The target is a Roadblock/LAMTOR2 domain-containing protein from Candidatus Poseidoniales, possibly just one domain of it. Its binding site combines a strand edge with neighbouring loops and helices, and the binder is an antibody Fv.

Target sequence: MRANAYSPPTSPRNVIERLMRPLVSLDDVISLTVFEHDGFVIYQSENNSNHTAHQLGRWIELLSTVADTKNLTLVLENGHIILRKEKKFNVVLDLTRQANLGRARQTLEDCINELL

Starting design: VH: QVQLVQSGAEVKKPGASVKVSCKASGYTSTNYVMHWVRQAPGQGLEWMGTINFGSGETNYAQKFQGRVSMTRDTSTSTVYMELSSLRYEDTAVYYCARADPEEPILYLGHLYGPMDYWGQGTLVTVSS VL: QSVLTQPASVSGSPGQSITISCTGTSSDDVDYNVVSWYQQHPGKAPKLMIYEVSLRPSGVSSRFSGSKSGNTASLTISGLQAEDEADYYCFSPAGGPNLVFGGGTKLTVL

In silico complex, binder last:
């Protein structure tokens, strides 16, 4: 049983970056964006992400209108997008066309489960 | 538990229509997609199409356009597949199968998913 | 003729590993990232074994695994057992509005 030790507080961005690193490190992943329900970006894995706050809001609206679930996968000509709606945040995961979807999804699930 | 129970076997003449039912039970959600799949004797599986139970939206395989109609009855949790202008080669076992509602996939404007639960199958025989 | 090509048959001995392939006819028309695999014993409805290339539903043995490389998805069965003798089908989008099954592979356990 580990001793009860305090660590200094870290920013929410730094916590998310650490927890999502296994996912972002996959070759299949183009980018990961974590954002609030209003489109405010908490974390982006790449500076060259093309997702604005407005575009992110539209993705979550799509999830709400076409699937009565917290998950939606888009199969597109140039790649795949996994949309995930959580209680306090949302995730957009951009994947290459050649991605192993199951590996990416399992890794995302594992990362989210660490947030509890 | 999740169950899909299909209507009984049918014998039909060429040119007739057949309507197969699939009643779903053991779920708490009505937002799901149902696949229809058939299998001729000694042959492989053939996808016929989907119906979204919540919206009623359908997506038919090109081969069956104009001959297939899928509908649902929300009050009885039942989906139907009707195939018209029957031919001898339509003799097959017809299955309904649920798309997993927890991991929906959007492809070309239609929702689907892997078929996690299957009905028992309905044999339709087209014979003179 | 399916746009997804599987070998007509494969065989193996108990305890061996075997792999069943599922290959598209055109890389531009088929997306194997959402491939699922179904097992069918004679006279029975198919059973989902693998979805989204490599995910396994609850209750499916870990002896079954899925992968992809390029235009080919693969189902691997390790520790082959007599009850694995069945027909196996891949299922995927086909580039157009159709979703498509592969032609099927009969697995014989010798």
């Amino acid at each position: 049983m580990r001793a009860n030790a305090y660590s200094p507080p870290t920013s929410p961005r730094n916590v998310i970056e650490r927890l999502m690193r296994p996912l972002v490190s996959l070759d299949d992943v183009i980018s990961l964006t974590v954002f609030e329900h209003d489109g405010f970006v908490i974390y982006q894995s790449e500076n060259n992400s093309n997702h604005t706050a407005h575009q992110l809001g539209r993705w979550i609206e799509l999830l709400s209108t076409v699937a009565d679930t917290k998950n939606l996968t888009l199969v597109l000509e140039n790649g795949h997008i996994i949309l995930r709606k959580e209680k306090k945040f949302n995730v957009v995961l951009d994947l290459t066309r050649q991605a192993n979807l199951g590996r990416a999804r399992q890794t995302l699930e594992d990362c989210i489960n660490e947030l509890l | 538990q999740v169950q899909l129970v299909q209507s009984g076997a049918e014998v039909k003449k060429p040119g007739a229509s057949v309507k197969v039912s699939c009643k779903a039970s053991g779920y708490t959600s009505t937002n799901y997609v149902m696949h229809w799949v058939r299998q001729a004797p000694g042959q492989g599986l053939e996808w016929m199409g989907t119906i979204n139970f919540g919206s009623g939206e359908t997506n038919y395989a090109q081969k069956f356009q104009g001959r297939v109609s899928m509908t649902r009855d929300t009050s009885t949790s039942t989906v139907y597949m009707e195939l018209s202008s029957l031919r001898y080669e339509d003799t097959a076992v017809y299955y309904c199968a649920r798309a997993d509602p927890e991991e929906p996939i959007l492809y070309l404007g239609h929702l689907y998913g892997p078929m996690d639960y299957w009905g028992q199958g309905t044999l339709v025989t087209v014979s003179s | 003729q399916s746009v997804l090509t599987q070998p007509a048959s494969v065989s193996g001995s108990p305890g061996q590993s075997i792999t069943i392939s599922c290959t598209g006819t055109s890389s531009d028309d088929v997306d194997y990232n959402v491939v699922s695999w179904y097992q069918q014993h004679p006279g029975k409805a198919p059973k989902l074994m693998i979805y989204e290339v490599s995910l396994r539903p609850s209750g499916v043995s870990s002896r079954f695994s899925g992968s992809k490389s390029g235009n080919t998805a693969s189902l691997t069965i390790s520790g082959l057992q007599a009850e694995d003798e069945a027909d196996y089908y891949c299922f995927s989008p086909a580039g157009g509005p159709n979703l498509v099954f592969g032609g099927g592979t009969k697995l014989t356990v010798l």

H: marks heavy-chain residues and L: light-chain residues, while target residues have no prefix. Numbering is sequential along each chain rather than following an antibody scheme. All structures and changes in binding here are predicted, not measured. Each mutant is made from the current lead, initially the starting design, and compared with it.

Should H:P101T + L:L55P be avoided? Yes, predicted binding drops sharply. In the lead, H:P101 in CDR-H3 only grazes T69, while L:L55 in CDR-L2 rests against G102 and R105. The mutant cannot be placed reliably on the target. Removing one proline and adding another could reshape both loops, but neither swap can be blamed individually.

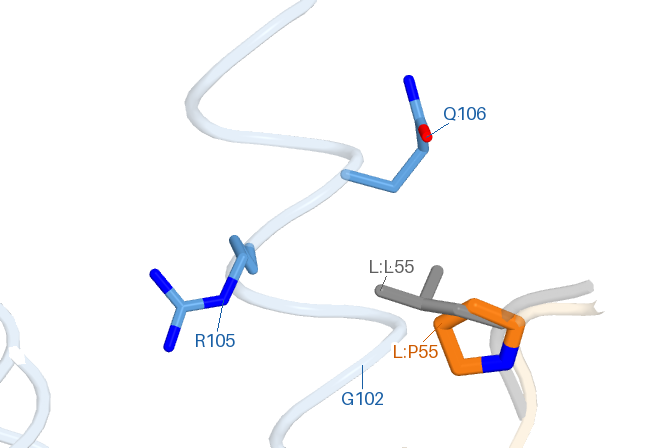
L:L55P near target G102, R105 and Q106, with the old side chain gray, the new one orange and target residues blue. Dashes in these pictures mark polar contacts in a single prediction; the text follows the consensus of the predictions, so the two can differ.

Is H:L111M a help, a hindrance or neither? A major hindrance, by prediction. This CDR-H3 leucine lies against V66, and with methionine no dependable pose emerges. Both are hydrophobic, so the spot may need leucine's compact, branched shape more than greasiness alone.

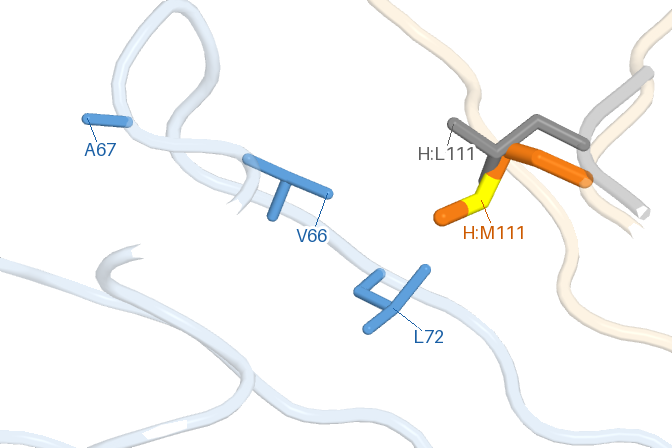
H:L111M near target V66, A67 and L72.

Is the H:Y107L mutant going to bind worse? Yes, it is expected to bind much worse. The CDR-H3 tyrosine covers V75 on the target strand, and the leucine version has no trustworthy placement. The broad ring may supply a surface, or a support for the loop, that leucine cannot.

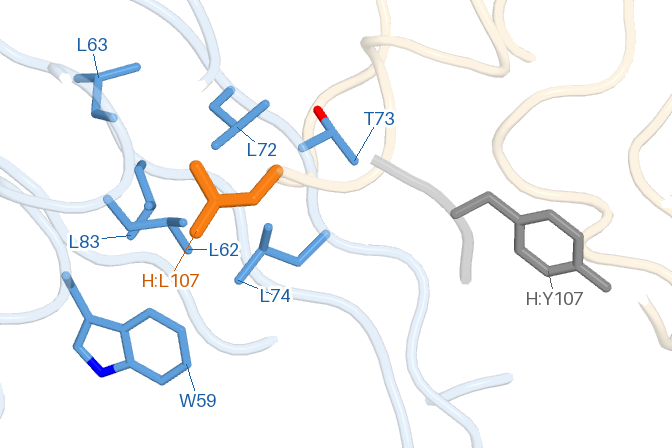
H:Y107L, laid onto the earlier design's pose, with target L72, T73 and L74 among the residues drawn.

Should H:L111F + L:D31N be avoided? Yes, modelled binding falls. Phenylalanine keeps the V66 contact and reaches L72, but the CDR-L1 asparagine loses the aspartate's hydrogen bond to H80 and its contact with V75. H:P104 also slips off A67 and N71. Either the larger ring or the lost charge could be responsible.

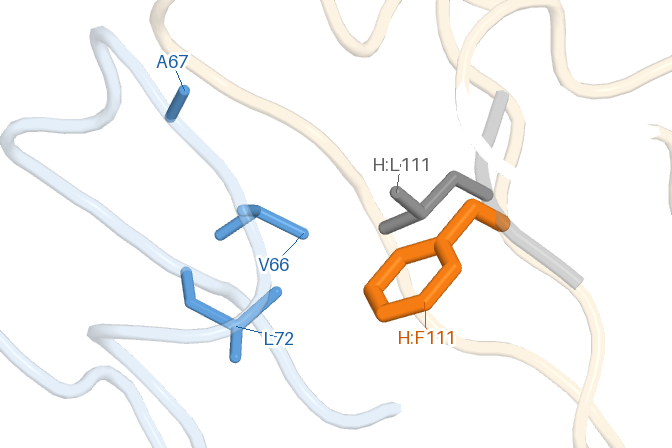
H:L111F near target V66, A67 and L72.

What is the verdict on H:L111I + L:S54D? A serious hindrance in the prediction. The swaps move the branch point of the side chain touching V66 and put a charge on the CDR-L2 position that hydrogen-bonds to N100. The resulting pose is too uncertain to show which matters.

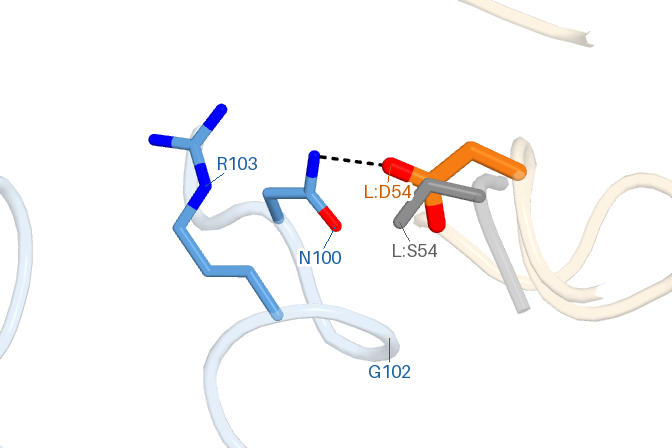
L:S54D near target N100, G102 and R103.

Will H:P101A + H:I105T bind worse? Yes, far worse, as computed. H:P101 merely brushes T69, and H:I105 does the same to T73 and V75, yet the mutant finds no convincing pose. Such light contacts do not explain the loss; these residues may help shape CDR-H3.

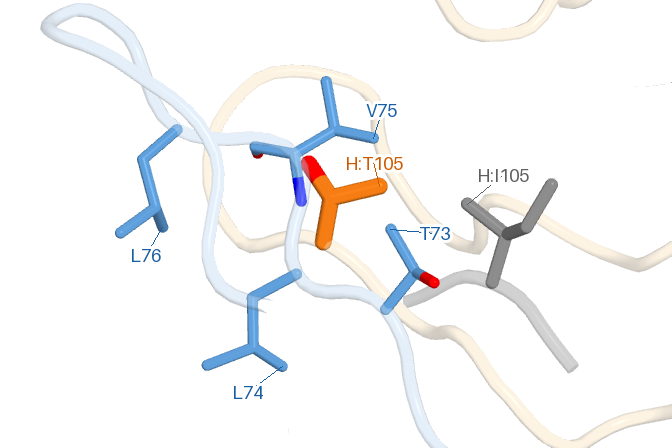
H:I105T, laid onto the earlier design's pose, near target T73, L74, V75 and L76.

Should H:E103D + H:P104L be avoided? No, the pair greatly boosts predicted binding. The shorter acid retains the salt bridge to R105. Leucine gives up proline's packing against A67, T69, N71 and L72, but keeps the backbone hydrogen bond to T73 and adds one to N71. The backbones of H:P101 and H:E102 now bond to T69 and N71, respectively.

Unlike proline, leucine has a backbone NH to donate, which plausibly helps CDR-H3 pair along the strand edge, although the swaps are not tested separately. This mutant becomes the current lead.

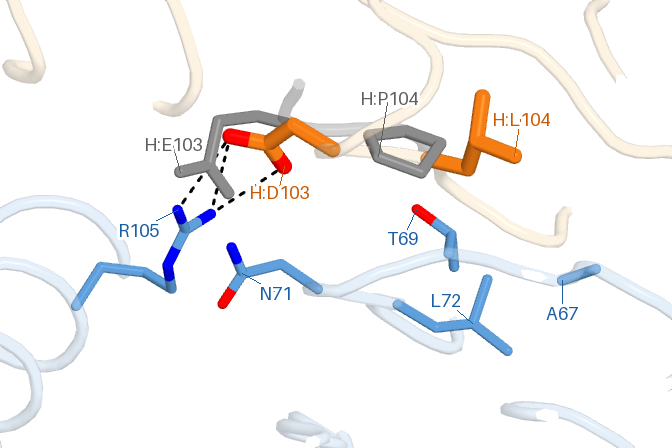
H:E103D + H:P104L near target A67, T69, N71, L72 and R105.

Does H:D103Y + L:D29G help, hinder or do neither? It is predicted to hinder. Tyrosine lies against N71 and R105 but cannot form the salt bridge, and H:L104 loses its backbone bond to N71. Position L:29 in CDR-L1 has no stable target contact before or after, so the missing heavy-chain acid is the likelier, though unproven, cause.

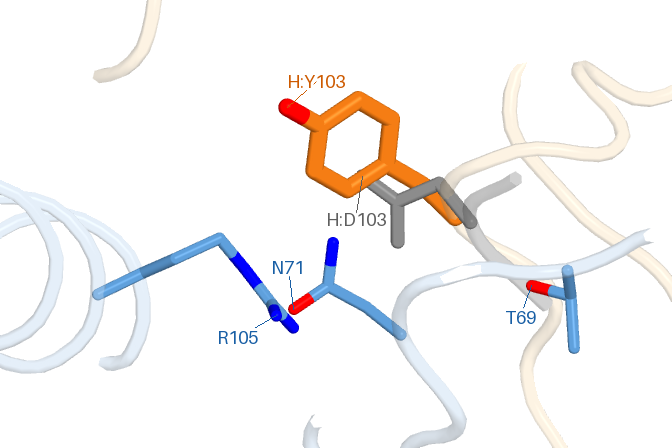
H:D103Y near target T69, N71 and R105.

Is L:D29V + L:V30G going to bind worse? Yes, the modelled loss is large. L:D29 has no lasting hold on the target and L:V30 only skims R97, but the mutant's placement becomes unreliable. Direct contacts offer little explanation; a disturbed CDR-L1 shape is one possibility.

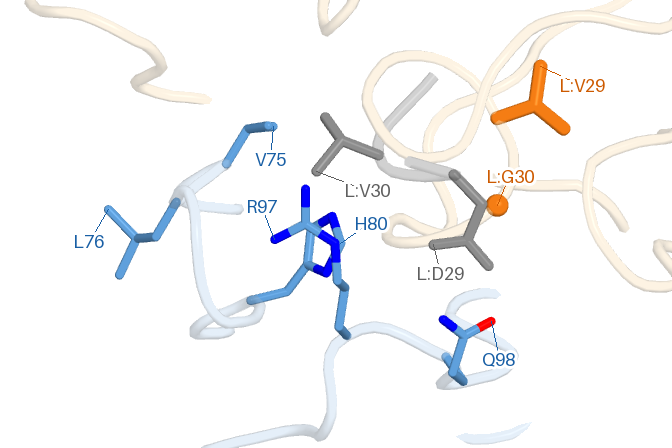
L:D29V + L:V30G, laid onto the earlier design's pose, near target V75, L76, H80, R97 and Q98.

Should H:D103H + H:L106I be avoided? Yes, expected binding falls steeply. Isoleucine preserves the backbone bonds to T73 and V75 and extends the packing from L74 to L62 and L72. Histidine, however, touches R105 without a salt bridge, and H:E102 loses its backbone bond to N71. Extra hydrophobic contact apparently does not make up for these losses.

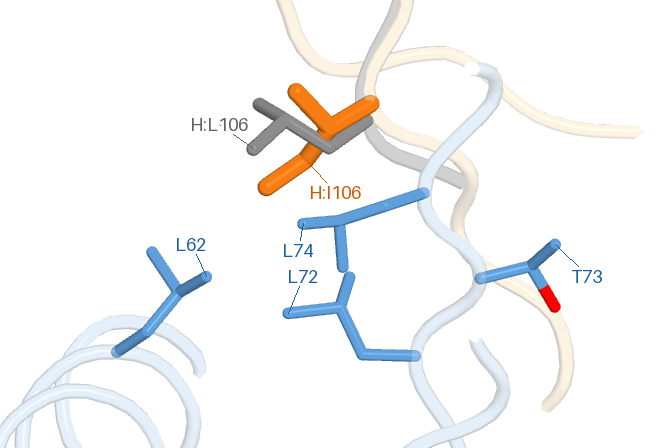
H:L106I near target L62, L72, T73 and L74.

How would you judge H:E102D + L:P97G? A help, according to the prediction. The backbone at H:102, previously bonded to N71, now pairs with K70 as well. Position L:97 in CDR-L3 has no steady target contact either way. Elsewhere, L:N33 trades a bond to the backbone of R97 for one to L101, and the framework residue L:K68 leaves Q98 to rest on N100. Longer backbone pairing may explain the gain, though the glycine could contribute indirectly. Both swaps enter the current lead.

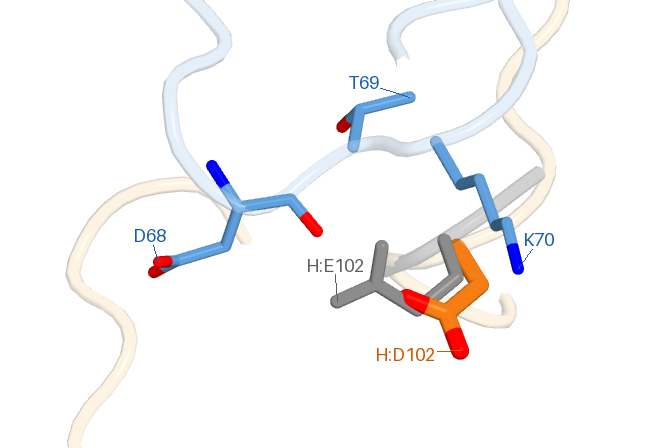
H:E102D near target D68, T69 and K70.

Does L:E52I bind worse? No, it is predicted to bind better. This CDR-L2 glutamate has a salt bridge to R105, a hydrogen bond to T73, a backbone bond to G102 and contact with L101. Isoleucine keeps only the last. L:N33 also loses its hydrogen bond to H80, while H:D103 gains a backbone bond to T69.

The contacts alone do not account for the improvement. Perhaps a hydrophobic side chain suits L101 and avoids the cost of burying a charge, with H:D103 already serving R105. The swap is carried forward.

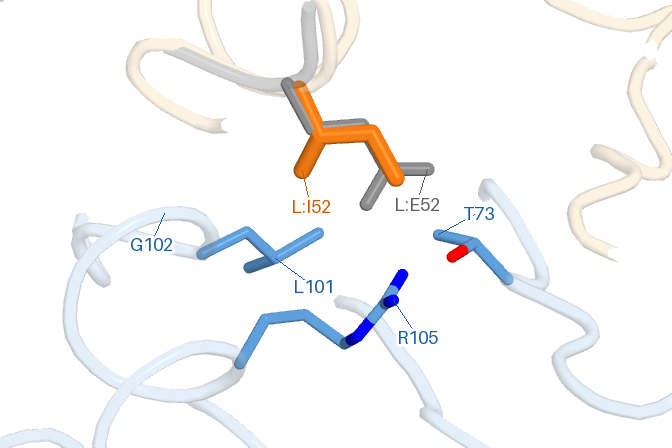
L:E52I near target T73, L101, G102 and R105.

Should H:N31Q be avoided? Not necessarily; it is neutral in the prediction. Either amide at this CDR-H1 position rests against D68, so the extra length seems to matter little. The current lead keeps asparagine.

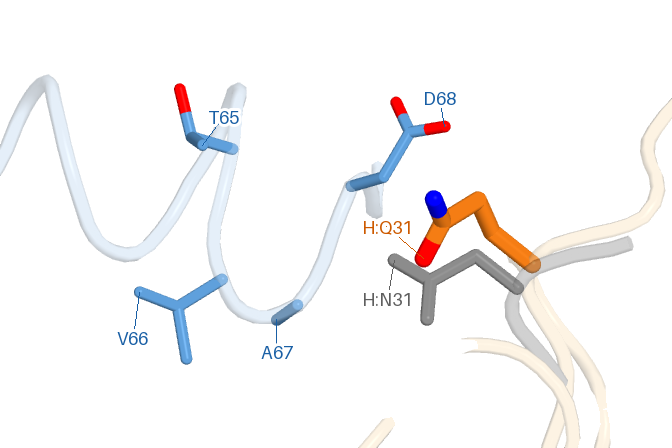
H:N31Q near target T65, V66, A67 and D68.

Is H:D103G a help, a hindrance or neither? A predicted hindrance. Glycine loses the salt bridge to R105 and the backbone bond to T69. Neighbouring H:D102 takes over the salt bridge, but gives up its K70 contact and backbone pairing with N71. This single swap suggests that an acid at H:103 satisfies the arginine while leaving its neighbour free to follow the strand.

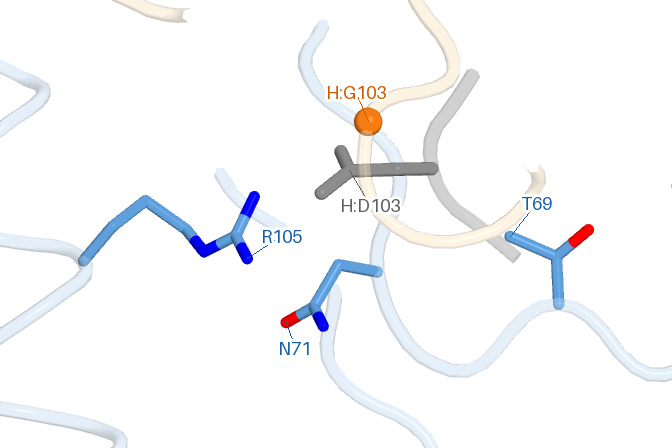
H:D103G near target T69, N71 and R105.

Will the H:D103T + H:L111N mutant bind worse? Yes, computed binding is much weaker. Threonine removes the charge facing R105, and asparagine puts a polar group where leucine now touches A67. Both are plausible liabilities, but without a credible pose their effects cannot be traced.

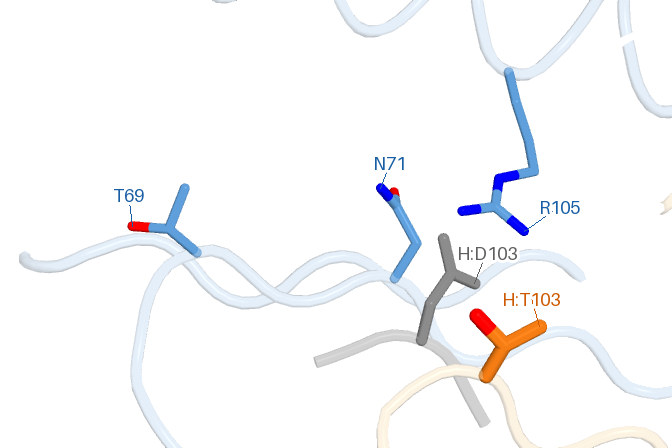
H:D103T near target T69, N71 and R105.

Should H:D103I + H:L104Y be avoided? Yes, predicted binding drops a long way. Isoleucine offers R105 only packing in place of a salt bridge. Tyrosine reaches V66 and keeps the T69 contact and T73 bond, but backbone pairing with N71 disappears at both H:104 and H:102, and H:Y107 leaves V75. Lost charge and added bulk may both unsettle the loop.

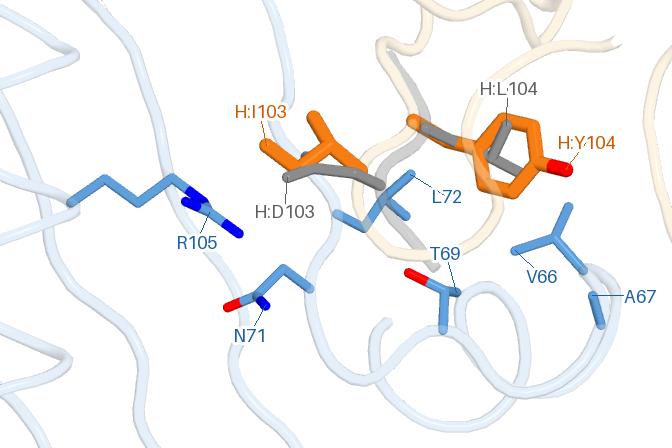
H:D103I + H:L104Y near target V66, A67, T69, N71, L72 and R105.

The best design overall carries H:E102D + H:E103D + H:P104L + L:E52I + L:P97G. It is predicted to bind far better than the starting design, and its interface is modelled with confidence.

Final design: VH: QVQLVQSGAEVKKPGASVKVSCKASGYTSTNYVMHWVRQAPGQGLEWMGTINFGSGETNYAQKFQGRVSMTRDTSTSTVYMELSSLRYEDTAVYYCARADPDDLILYLGHLYGPMDYWGQGTLVTVSS VL: QSVLTQPASVSGSPGQSITISCTGTSSDDVDYNVVSWYQQHPGKAPKLMIYIVSLRPSGVSSRFSGSKSGNTASLTISGLQAEDEADYYCFSPAGGGNLVFGGGTKLTVL

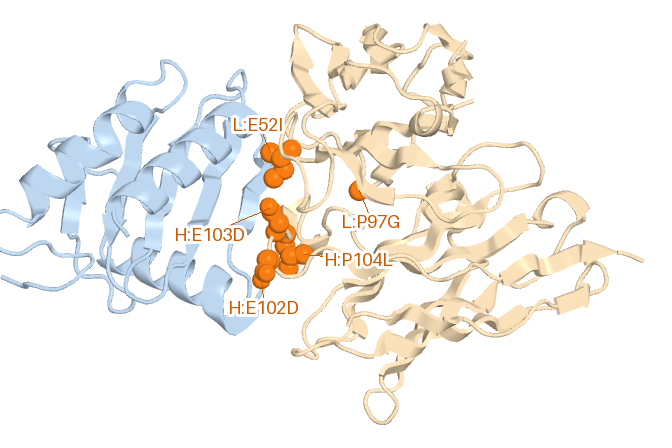
The whole final complex, with the target pale blue, the binder pale orange and side chains that differ from the start as orange spheres.

Against this target, the predictions favor a CDR-H3 that runs backbone to backbone along the strand edge, with H:D102, H:L104 and H:L106 bonding to N71, T73 and V75. They favor an acid at H:103 facing R105, since every mutant without one fares worse. Around that core, they prefer an aromatic ring at H:107 over V75, leucine at H:111 beside V66 and A67, and hydrophobic isoleucine at L:52 against L101. L:D31 and L:N33 provide polar anchors to H80 and the backbone of A99 and L101, and L:L55 rests on R105, though none of these is tested alone.

The predictions argue against trading the H:103 salt bridge or the N71 backbone pairing for extra packing, and against assuming that similar hydrophobic side chains are interchangeable. They also advise caution at H:P101, H:I105, L:D29 and L:V30, where paired swaps are costly despite little direct contact with the target.